Interviewer: What surface does this antibody Fv cover on the pyrin domain of zebrafish caspase a?

The target is: HLQDALSNIGADNLRRFQSRLGDRKQEPRVRKSTIEKLKDEIDLVDLLVNTFTSDAVSVTVDILRGIKCNAVAE

The starting Fv is: VH: EVQLVQSGAEVKKPGSSVKVSCKASGYTARIEIISWVRQAPGQGLEWMGEILIKTGGAYYAQKFQGRVTITADESTSTAYMELSSLRSEDTAVYYCARDNLSLGAFDYWGQGTLVTVSS VL: NFMLTQPHSVSESPGKTVTISCTRSSGSIGENSVQWYQQRPGSAPTTVIYRNSNRPSGVPDRFSGSIDSSSNSASLTISGLKTEDEADYYCQSEDRSLDGEVFGGGTKLTVL

Predicted structure:
Amino acid sequence: HLQDALSNIGADNLRRFQSRLGDRKQEPRVRKSTIEKLKDEIDLVDLLVNTFTSDAVSVTVDILRGIKCNAVAE
Amino acid sequence: EVQLVQSGAEVKKPGSSVKVSCKASGYTARIEIISWVRQAPGQGLEWMGEILIKTGGAYYAQKFQGRVTITADESTSTAYMELSSLRSEDTAVYYCARDNLSLGAFDYWGQGTLVTVSS
Amino acid sequence: NFMLTQPHSVSESPGKTVTISCTRSSGSIGENSVQWYQQRPGSAPTTVIYRNSNRPSGVPDRFSGSIDSSSNSASLTISGLKTEDEADYYCQSEDRSLDGEVFGGGTKLTVL
Repeated sequence: HLQDALSNIGADNLRRFQSRLGDRKQEPRVRKSTIEKLKDEIDLVDLLVNTFTSDAVSVTVDILRGIKCNAVAE
Repeated sequence: EVQLVQSGAEVKKPGSSVKVSCKASGYTARIEIISWVRQAPGQGLEWMGEILIKTGGAYYAQKFQGRVTITADESTSTAYMELSSLRSEDTAVYYCARDNLSLGAFDYWGQGTLVTVSS
Repeated sequence: NFMLTQPHSVSESPGKTVTISCTRSSGSIGENSVQWYQQRPGSAPTTVIYRNSNRPSGVPDRFSGSIDSSSNSASLTISGLKTEDEADYYCQSEDRSLDGEVFGGGTKLTVL
């Protein structure tokens, strides 16, 4: 599940995840100011689901692979 | 269906403050971003800032930094916009609008709140 | 930071086609998506185009949007004009250097 995956990557990897998410060029895009407003991983999952809808899992996996968290990408 | 319902019209004197509310109801997402947009009489739309309802995190247009405060009450799904040091040029209709993150557009707008600043 | 410039007004007869332009002053029009809003007198705006060319559910297919990198502009095209299309139209795009939203000045469409 997305929440469990993001909770398990550690603080440094979560920061990298958020940075890469904000740097994406492909629509829909997430504004860095929106990412900075988030409080925890639950909010981040909600943002991913609300923004990417049916693609939320594939986008998450893409970003996790880009920061070399392949085992968590499941 | 989402509805954004705003507080009623206000008449204010220069130098005072106004606080407008915007309540979101109906089907809403767990992450809700509300923007405030104003429109002076006969003029265009001007973005003022936004807030993430769940966390209360706000971000302001540079023009309004220091005069606008946007807050939220998550328990009632209500956003507030307060504009201080009012001048006659702040006379406008103030709208709240939901930022639909998947569309990248404002998909629902409140009915607007007329704020009149008269000496 | 950039501005979006629209003509102040356009007019055309029922049944005809009108195009409303939205020109970006600096940077590329293609950097961020362009939205279009319709505002009828006395009413709040409603979305007619998002992400350059997509229509929300309920918006007739006679509304279309496009961008043109050579003129650095976006366009809203309304074919088969109806009197109910008489409204103000605003383009909007994000300025990511400011993390903010930019609206065009608006165009008053008159259907004669």

Designer: It covers a basic stretch bearing Arg29, Arg31 and Lys37, and a helix presenting Asp43, Asp46 and Leu47. Numbering is sequential along each chain, and residues without a chain label are the target's. All structures and outcomes here are computed predictions, untested by experiment.

Interviewer: What does heavy-chain Ile31→Phe do?

Designer: The isoleucine touches Asp46 and Leu47, with a backbone hydrogen bond to Asn50. The mutation is predicted to stabilize the complex, giving a new incumbent, the design that further candidates build on. Phenylalanine loses that bond but reaches Leu38, probably burying more hydrophobic surface.

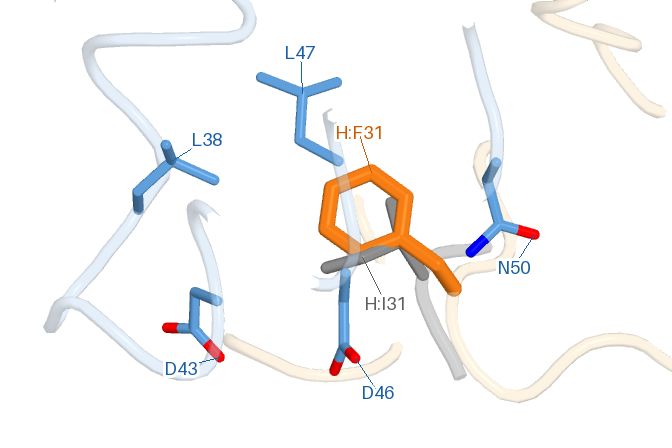
Heavy-chain Ile31→Phe, old side chain gray and new orange, with target Leu38, Asp46 and Leu47 in blue. Throughout, dashed lines are the polar contacts of just the one model drawn; the text counts only contacts that most of the models share.

Interviewer: And heavy-chain Phe31→Asn/light-chain Asn32→Asp?

Designer: The ring covers Leu38, Asp46 and Leu47; light-chain Asn32 hydrogen-bonds to Arg29. This candidate ranks lower. Aspartate forms a salt bridge with Arg29, but losing both leucine contacts may outweigh it.

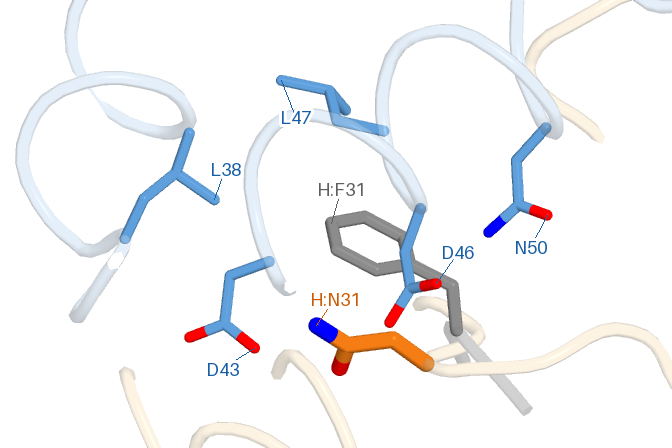
Heavy-chain Phe31→Asn beside Leu38, Asp46 and Leu47.

Interviewer: What about heavy-chain Ser102→Pro/light-chain Arg96→Phe?

Designer: Serine grazes Pro28, Asn50, Thr51 and Thr53; arginine bonds to the Gly22 and Val30 backbones near Arg29. The ranking hardly moves, so the incumbent stays. Proline meets Asn50 and Thr53, and phenylalanine meets Arg29 and Arg31. Reduced charge repulsion may offset the lost bonds.

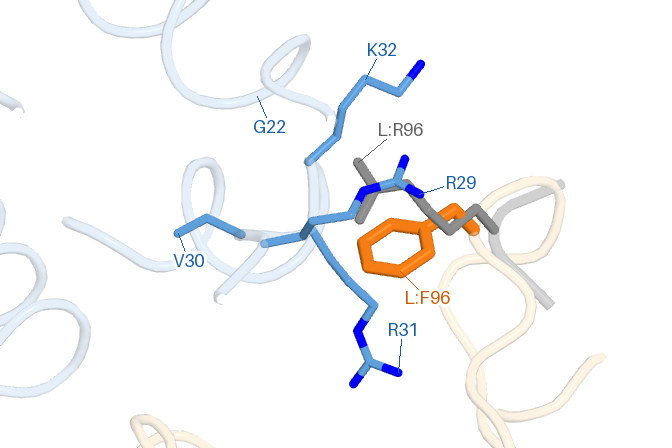
Light-chain Arg96→Phe near Arg29 and Arg31.

Interviewer: Heavy-chain Thr55→Glu?

Designer: Threonine hydrogen-bonds to the Lys37 backbone and rests against Lys39. Replacing it is predicted to destabilize the complex greatly. No reliable pose emerges, so blaming the missing hydroxyl is only an inference.

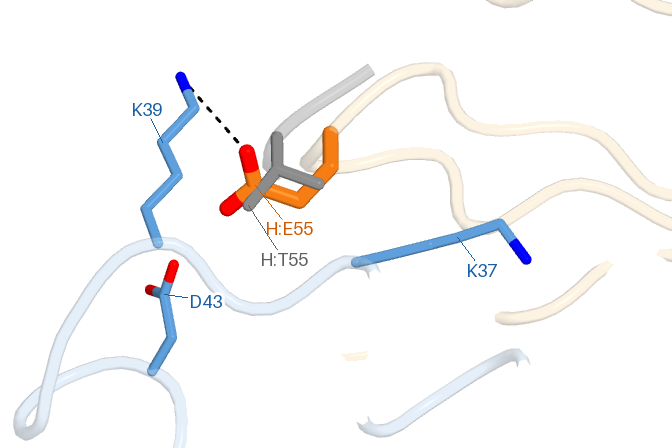
Heavy-chain Thr55→Glu near Lys37 and Lys39.

Interviewer: How about heavy-chain Phe31→Ile/Thr55→Tyr?

Designer: Phenylalanine reaches Leu38, and threonine holds the Lys37 backbone. The pair ranks far lower. Tyrosine touches Leu38 and Lys39 and bonds to Asp43, but the Lys37 bond disappears and isoleucine falls short of Leu38. Either loss could matter.

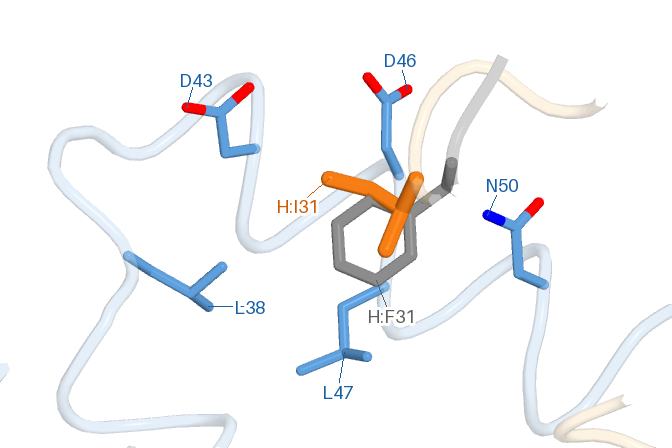
Heavy-chain Phe31→Ile beside Leu38 and Leu47.

Interviewer: And heavy-chain Ile33→Tyr/Ala58→Tyr?

Designer: The originals just brush Thr34 and Lys37, respectively. This candidate ranks far lower, with no dependable placement. Perhaps there is too little room for two rings.

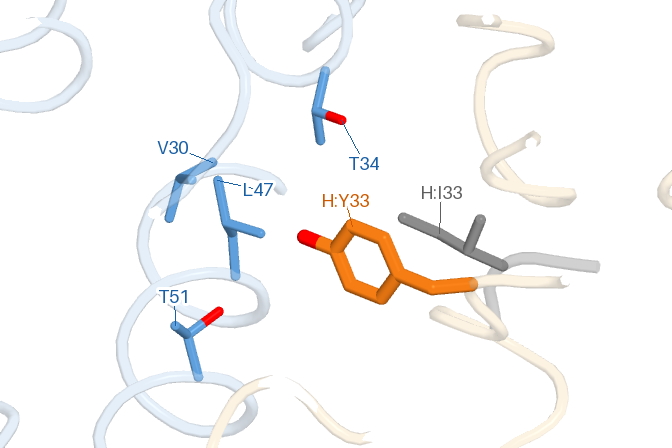
Heavy-chain Ile33→Tyr near Thr34 and Leu47.

Interviewer: What happens with heavy-chain Lys54→Arg?

Designer: Lysine forms salt bridges with Asp43 and Asp46. Predicted stability is about the same. Arginine pairs with Asp40 and Asp43, apparently an even exchange on this acidic patch.

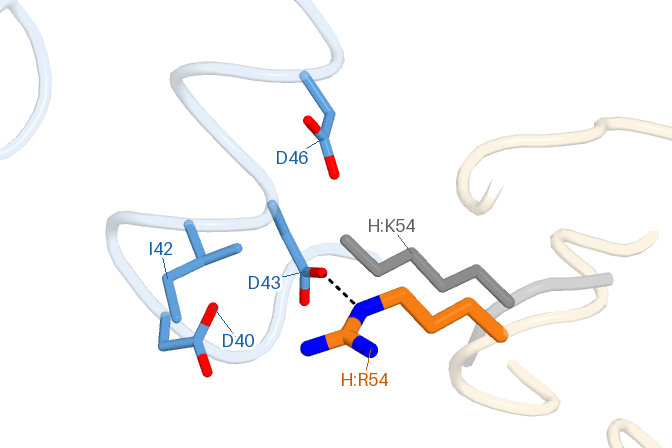
Heavy-chain Lys54→Arg with Asp40, Asp43 and Asp46.

Interviewer: Heavy-chain Thr55→Tyr/Gly57→Gln?

Designer: Threonine bonds to the backbone of Lys37, a residue the glycine skims. The candidate ranks far lower, and its pose is uncertain. Every replacement of this threonine has accompanied a steep drop, suggesting that its small, hydrogen-bonding side chain matters.

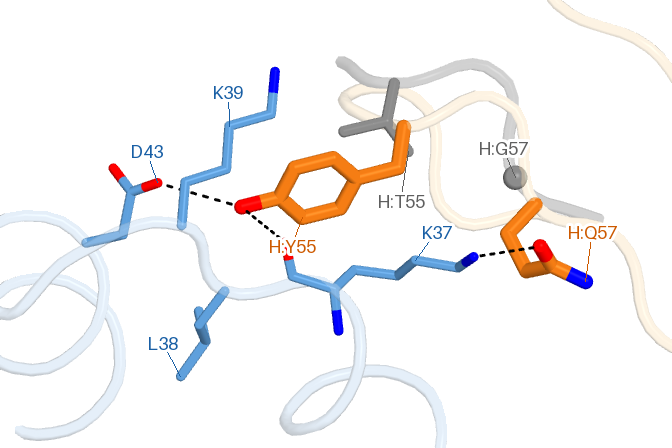
Heavy-chain Thr55→Tyr/Gly57→Gln near Lys37 and Lys39, with the old binder overlaid on the new pose.

Interviewer: What about heavy-chain Glu50→Asp/Ser102→Ala?

Designer: Glutamate bridges Arg31 and Lys37, also pressing against the latter; serine lightly contacts the Thr51 region. These mutations are predicted to stabilize the complex greatly, and both enter the incumbent. Aspartate keeps both bridges without that packing, while alanine stays peripheral. The shorter acid may fit better, though the contacts hardly explain so large a gain.

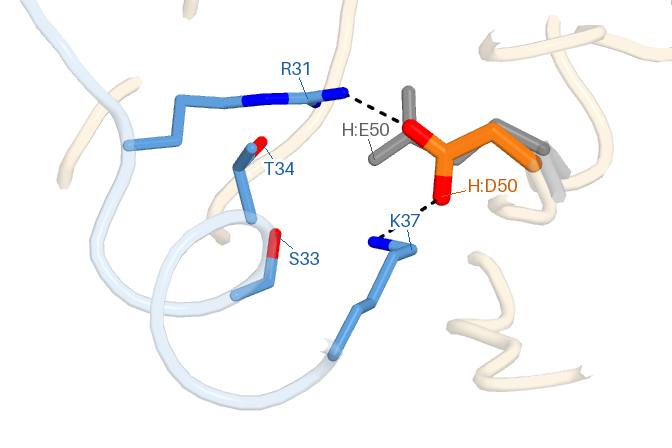
Heavy-chain Glu50→Asp with Arg31 and Lys37.

Interviewer: And heavy-chain Gly57→Glu/light-chain Ser33→Asn?

Designer: Glycine skims Lys37, and serine has a backbone hydrogen bond to Glu27. The result is roughly a tie. Glutamate pairs with Lys39 and asparagine bonds to Glu27, but losses elsewhere, including the bridge from heavy-chain Arg30 to Asp46, may cancel any benefit.

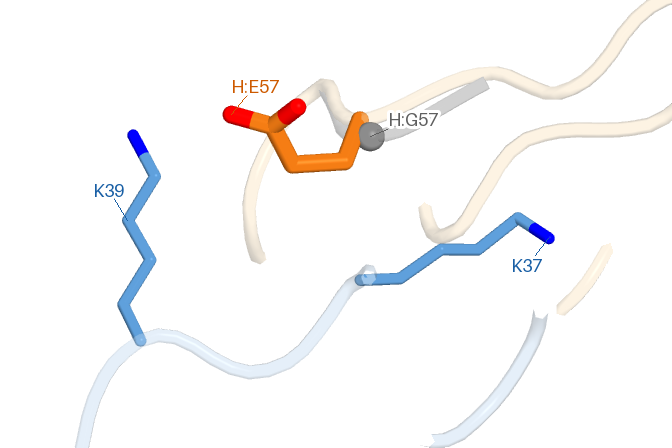
Heavy-chain Gly57→Glu beside Lys37 and Lys39.

Interviewer: Heavy-chain Ala29→Ser/light-chain Asn32→Asp?

Designer: Alanine has no lasting contact; asparagine bonds to Arg29. This ranks level with the incumbent. Serine grazes Asn50 and aspartate bridges to Arg29, while heavy-chain Arg30 loses its Asp46 bridge, possibly balancing things out.

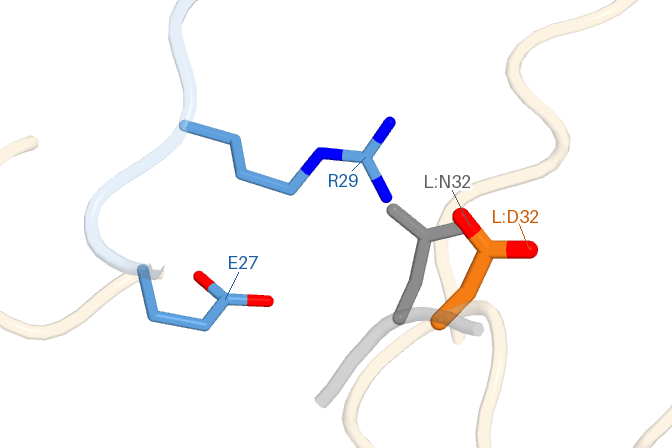
Light-chain Asn32→Asp near Glu27 and Arg29.

Interviewer: How does heavy-chain Gly56→Ser/Gly57→Ser fare?

Designer: The first glycine makes no consistent contact, and the second skims Lys37. Predicted stability is essentially unchanged. Only the second serine settles against Lys37, so small side chains seem tolerated without adding much.

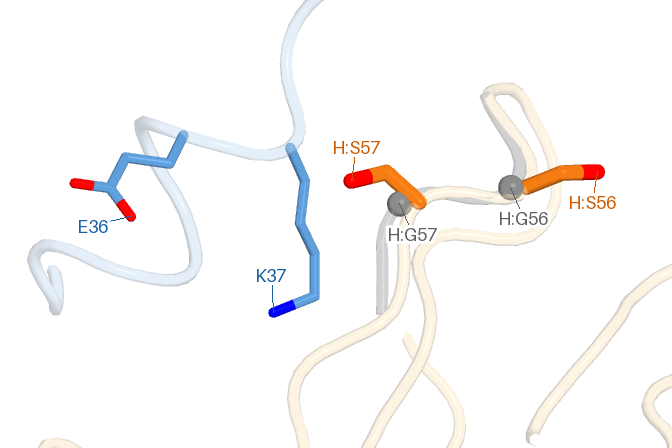
Heavy-chain Gly56→Ser/Gly57→Ser near Glu36 and Lys37.

Interviewer: And heavy-chain Phe31→Thr/Ala102→Arg?

Designer: The ring lies against Leu38, Asp46, Leu47 and Asn50; alanine grazes the Thr51 region. The pair is predicted to destabilize the complex severely. Threonine bonds to Asn50 but misses Leu38, and arginine touches Thr53. Losing the ring is again a plausible cause, though arginine may contribute.

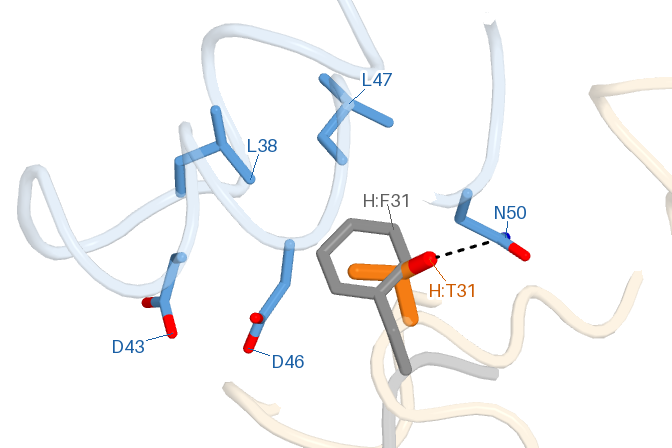
Heavy-chain Phe31→Thr with Leu38, Leu47 and Asn50.

Interviewer: What about heavy-chain Ala29→Ser/light-chain Gly100→Glu?

Designer: Alanine lacks a steady partner, and glycine brushes Arg31. This ranks slightly higher and becomes the incumbent. Serine and glutamate only graze Asn50 and Arg31, respectively. Extra negative charge near the basic stretch may help, but neither mutation is isolated.

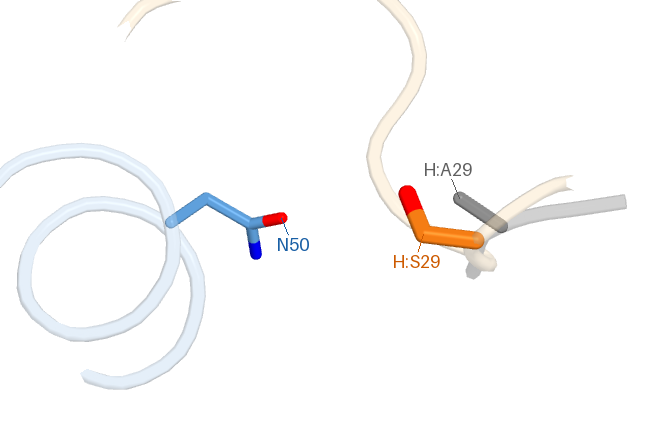
Heavy-chain Ala29→Ser near Asn50.

Interviewer: Heavy-chain Ala102→Asn/light-chain Asn32→Tyr?

Designer: Alanine sits loosely by Thr51, and light-chain Asn32 bonds to Arg29. The ranking holds steady. The new asparagine bonds to the Thr51 backbone, while tyrosine leans on Arg29 without the hydrogen bond, perhaps an even trade.

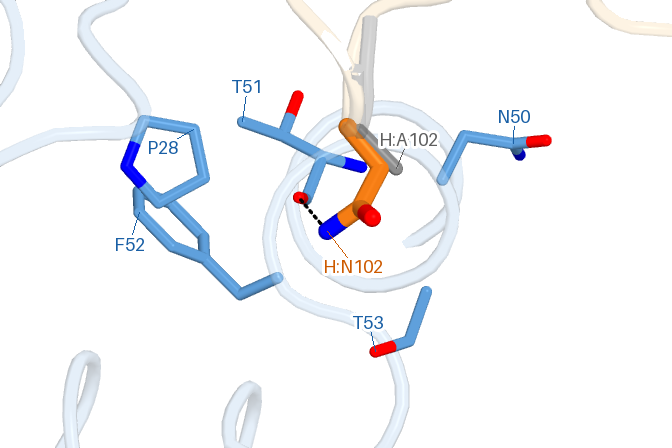
Heavy-chain Ala102→Asn beside Thr51 and Thr53.

Interviewer: And heavy-chain Asp50→Glu/light-chain Ser33→Gly?

Designer: Aspartate bridges Arg31 and Lys37; serine has its backbone bond to Glu27. This candidate ranks lower. Glycine scarcely reaches Glu27. Glutamate keeps both bridges but presses on Lys37, and heavy-chain Thr55 loses a backbone bond to Lys39, possibly through crowding.

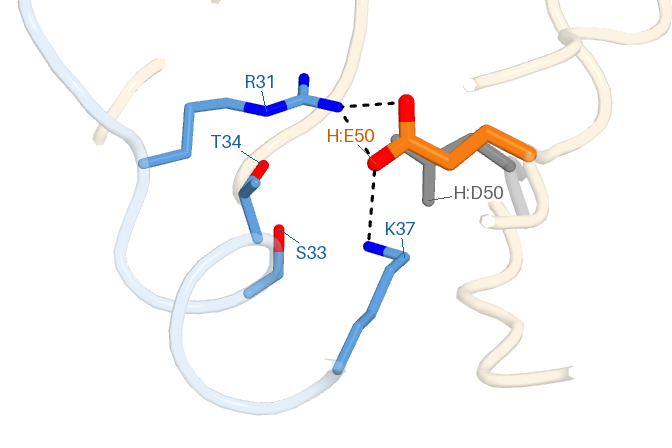
Heavy-chain Asp50→Glu with Arg31 and Lys37.

Interviewer: How about heavy-chain Asp50→Glu/light-chain Asn32→Ser?

Designer: Aspartate holds the same two bridges, and asparagine bonds to Arg29. The mutations are predicted to destabilize the complex. Serine makes no stable contact, glutamate again presses on Lys37, and the Lys39 bond again disappears. That repetition points toward the longer acid, although it never changes alone.

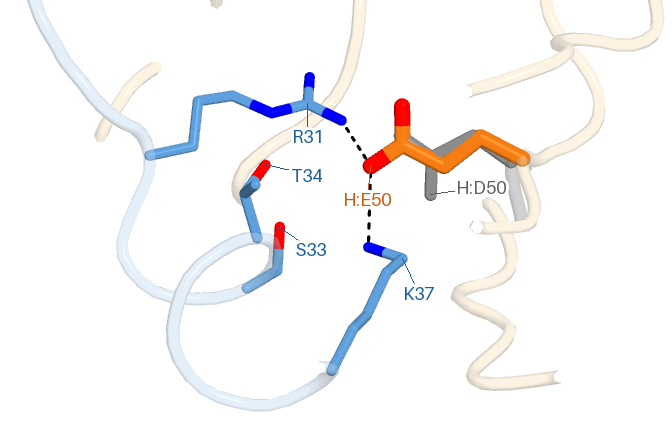
Heavy-chain Asp50→Glu among Arg31, Thr34 and Lys37.

Interviewer: Which design comes out best?

Designer: The one carrying heavy-chain Ala29→Ser/Ile31→Phe/Glu50→Asp/Ser102→Ala and light-chain Gly100→Glu. It ranks far higher than the start, with a confidently modelled interface.

Its sequence is: VH: EVQLVQSGAEVKKPGSSVKVSCKASGYTSRFEIISWVRQAPGQGLEWMGDILIKTGGAYYAQKFQGRVTITADESTSTAYMELSSLRSEDTAVYYCARDNLALGAFDYWGQGTLVTVSS VL: NFMLTQPHSVSESPGKTVTISCTRSSGSIGENSVQWYQQRPGSAPTTVIYRNSNRPSGVPDRFSGSIDSSSNSASLTISGLKTEDEADYYCQSEDRSLDEEVFGGGTKLTVL

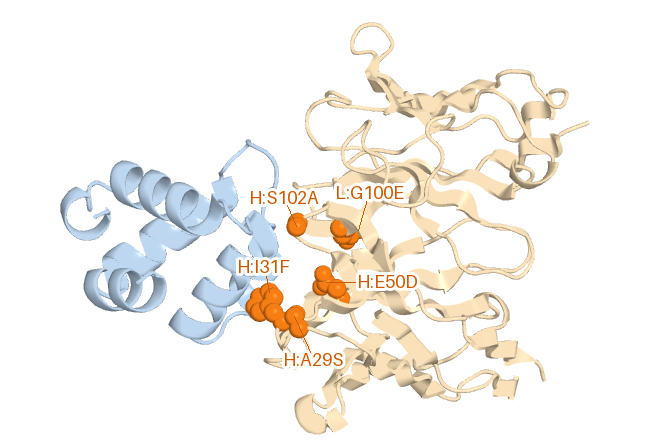
The final complex, target pale blue and binder pale orange, with side chains that differ from the start as orange spheres.

Interviewer: So what does this target want from a binder?

Designer: The predictions favor phenylalanine at heavy-chain 31, spanning Leu38 and Leu47, and threonine at heavy-chain 55, bonding to the Lys37 backbone. Heavy-chain 50 suits an acid, probably the shorter aspartate, between Arg31 and Lys37, while light-chain Glu94 and light-chain Glu101 also pair with Arg31. Either lysine or arginine serves at heavy-chain 54, facing Asp43.

They argue against shrinking heavy-chain Phe31, replacing heavy-chain Thr55 with something larger, or placing tyrosines at heavy-chain 33 and 58 together. Additional salt bridges to Arg29 or Lys39 bring no clear predicted gain in these combinations, so each new contact should be weighed against those lost elsewhere.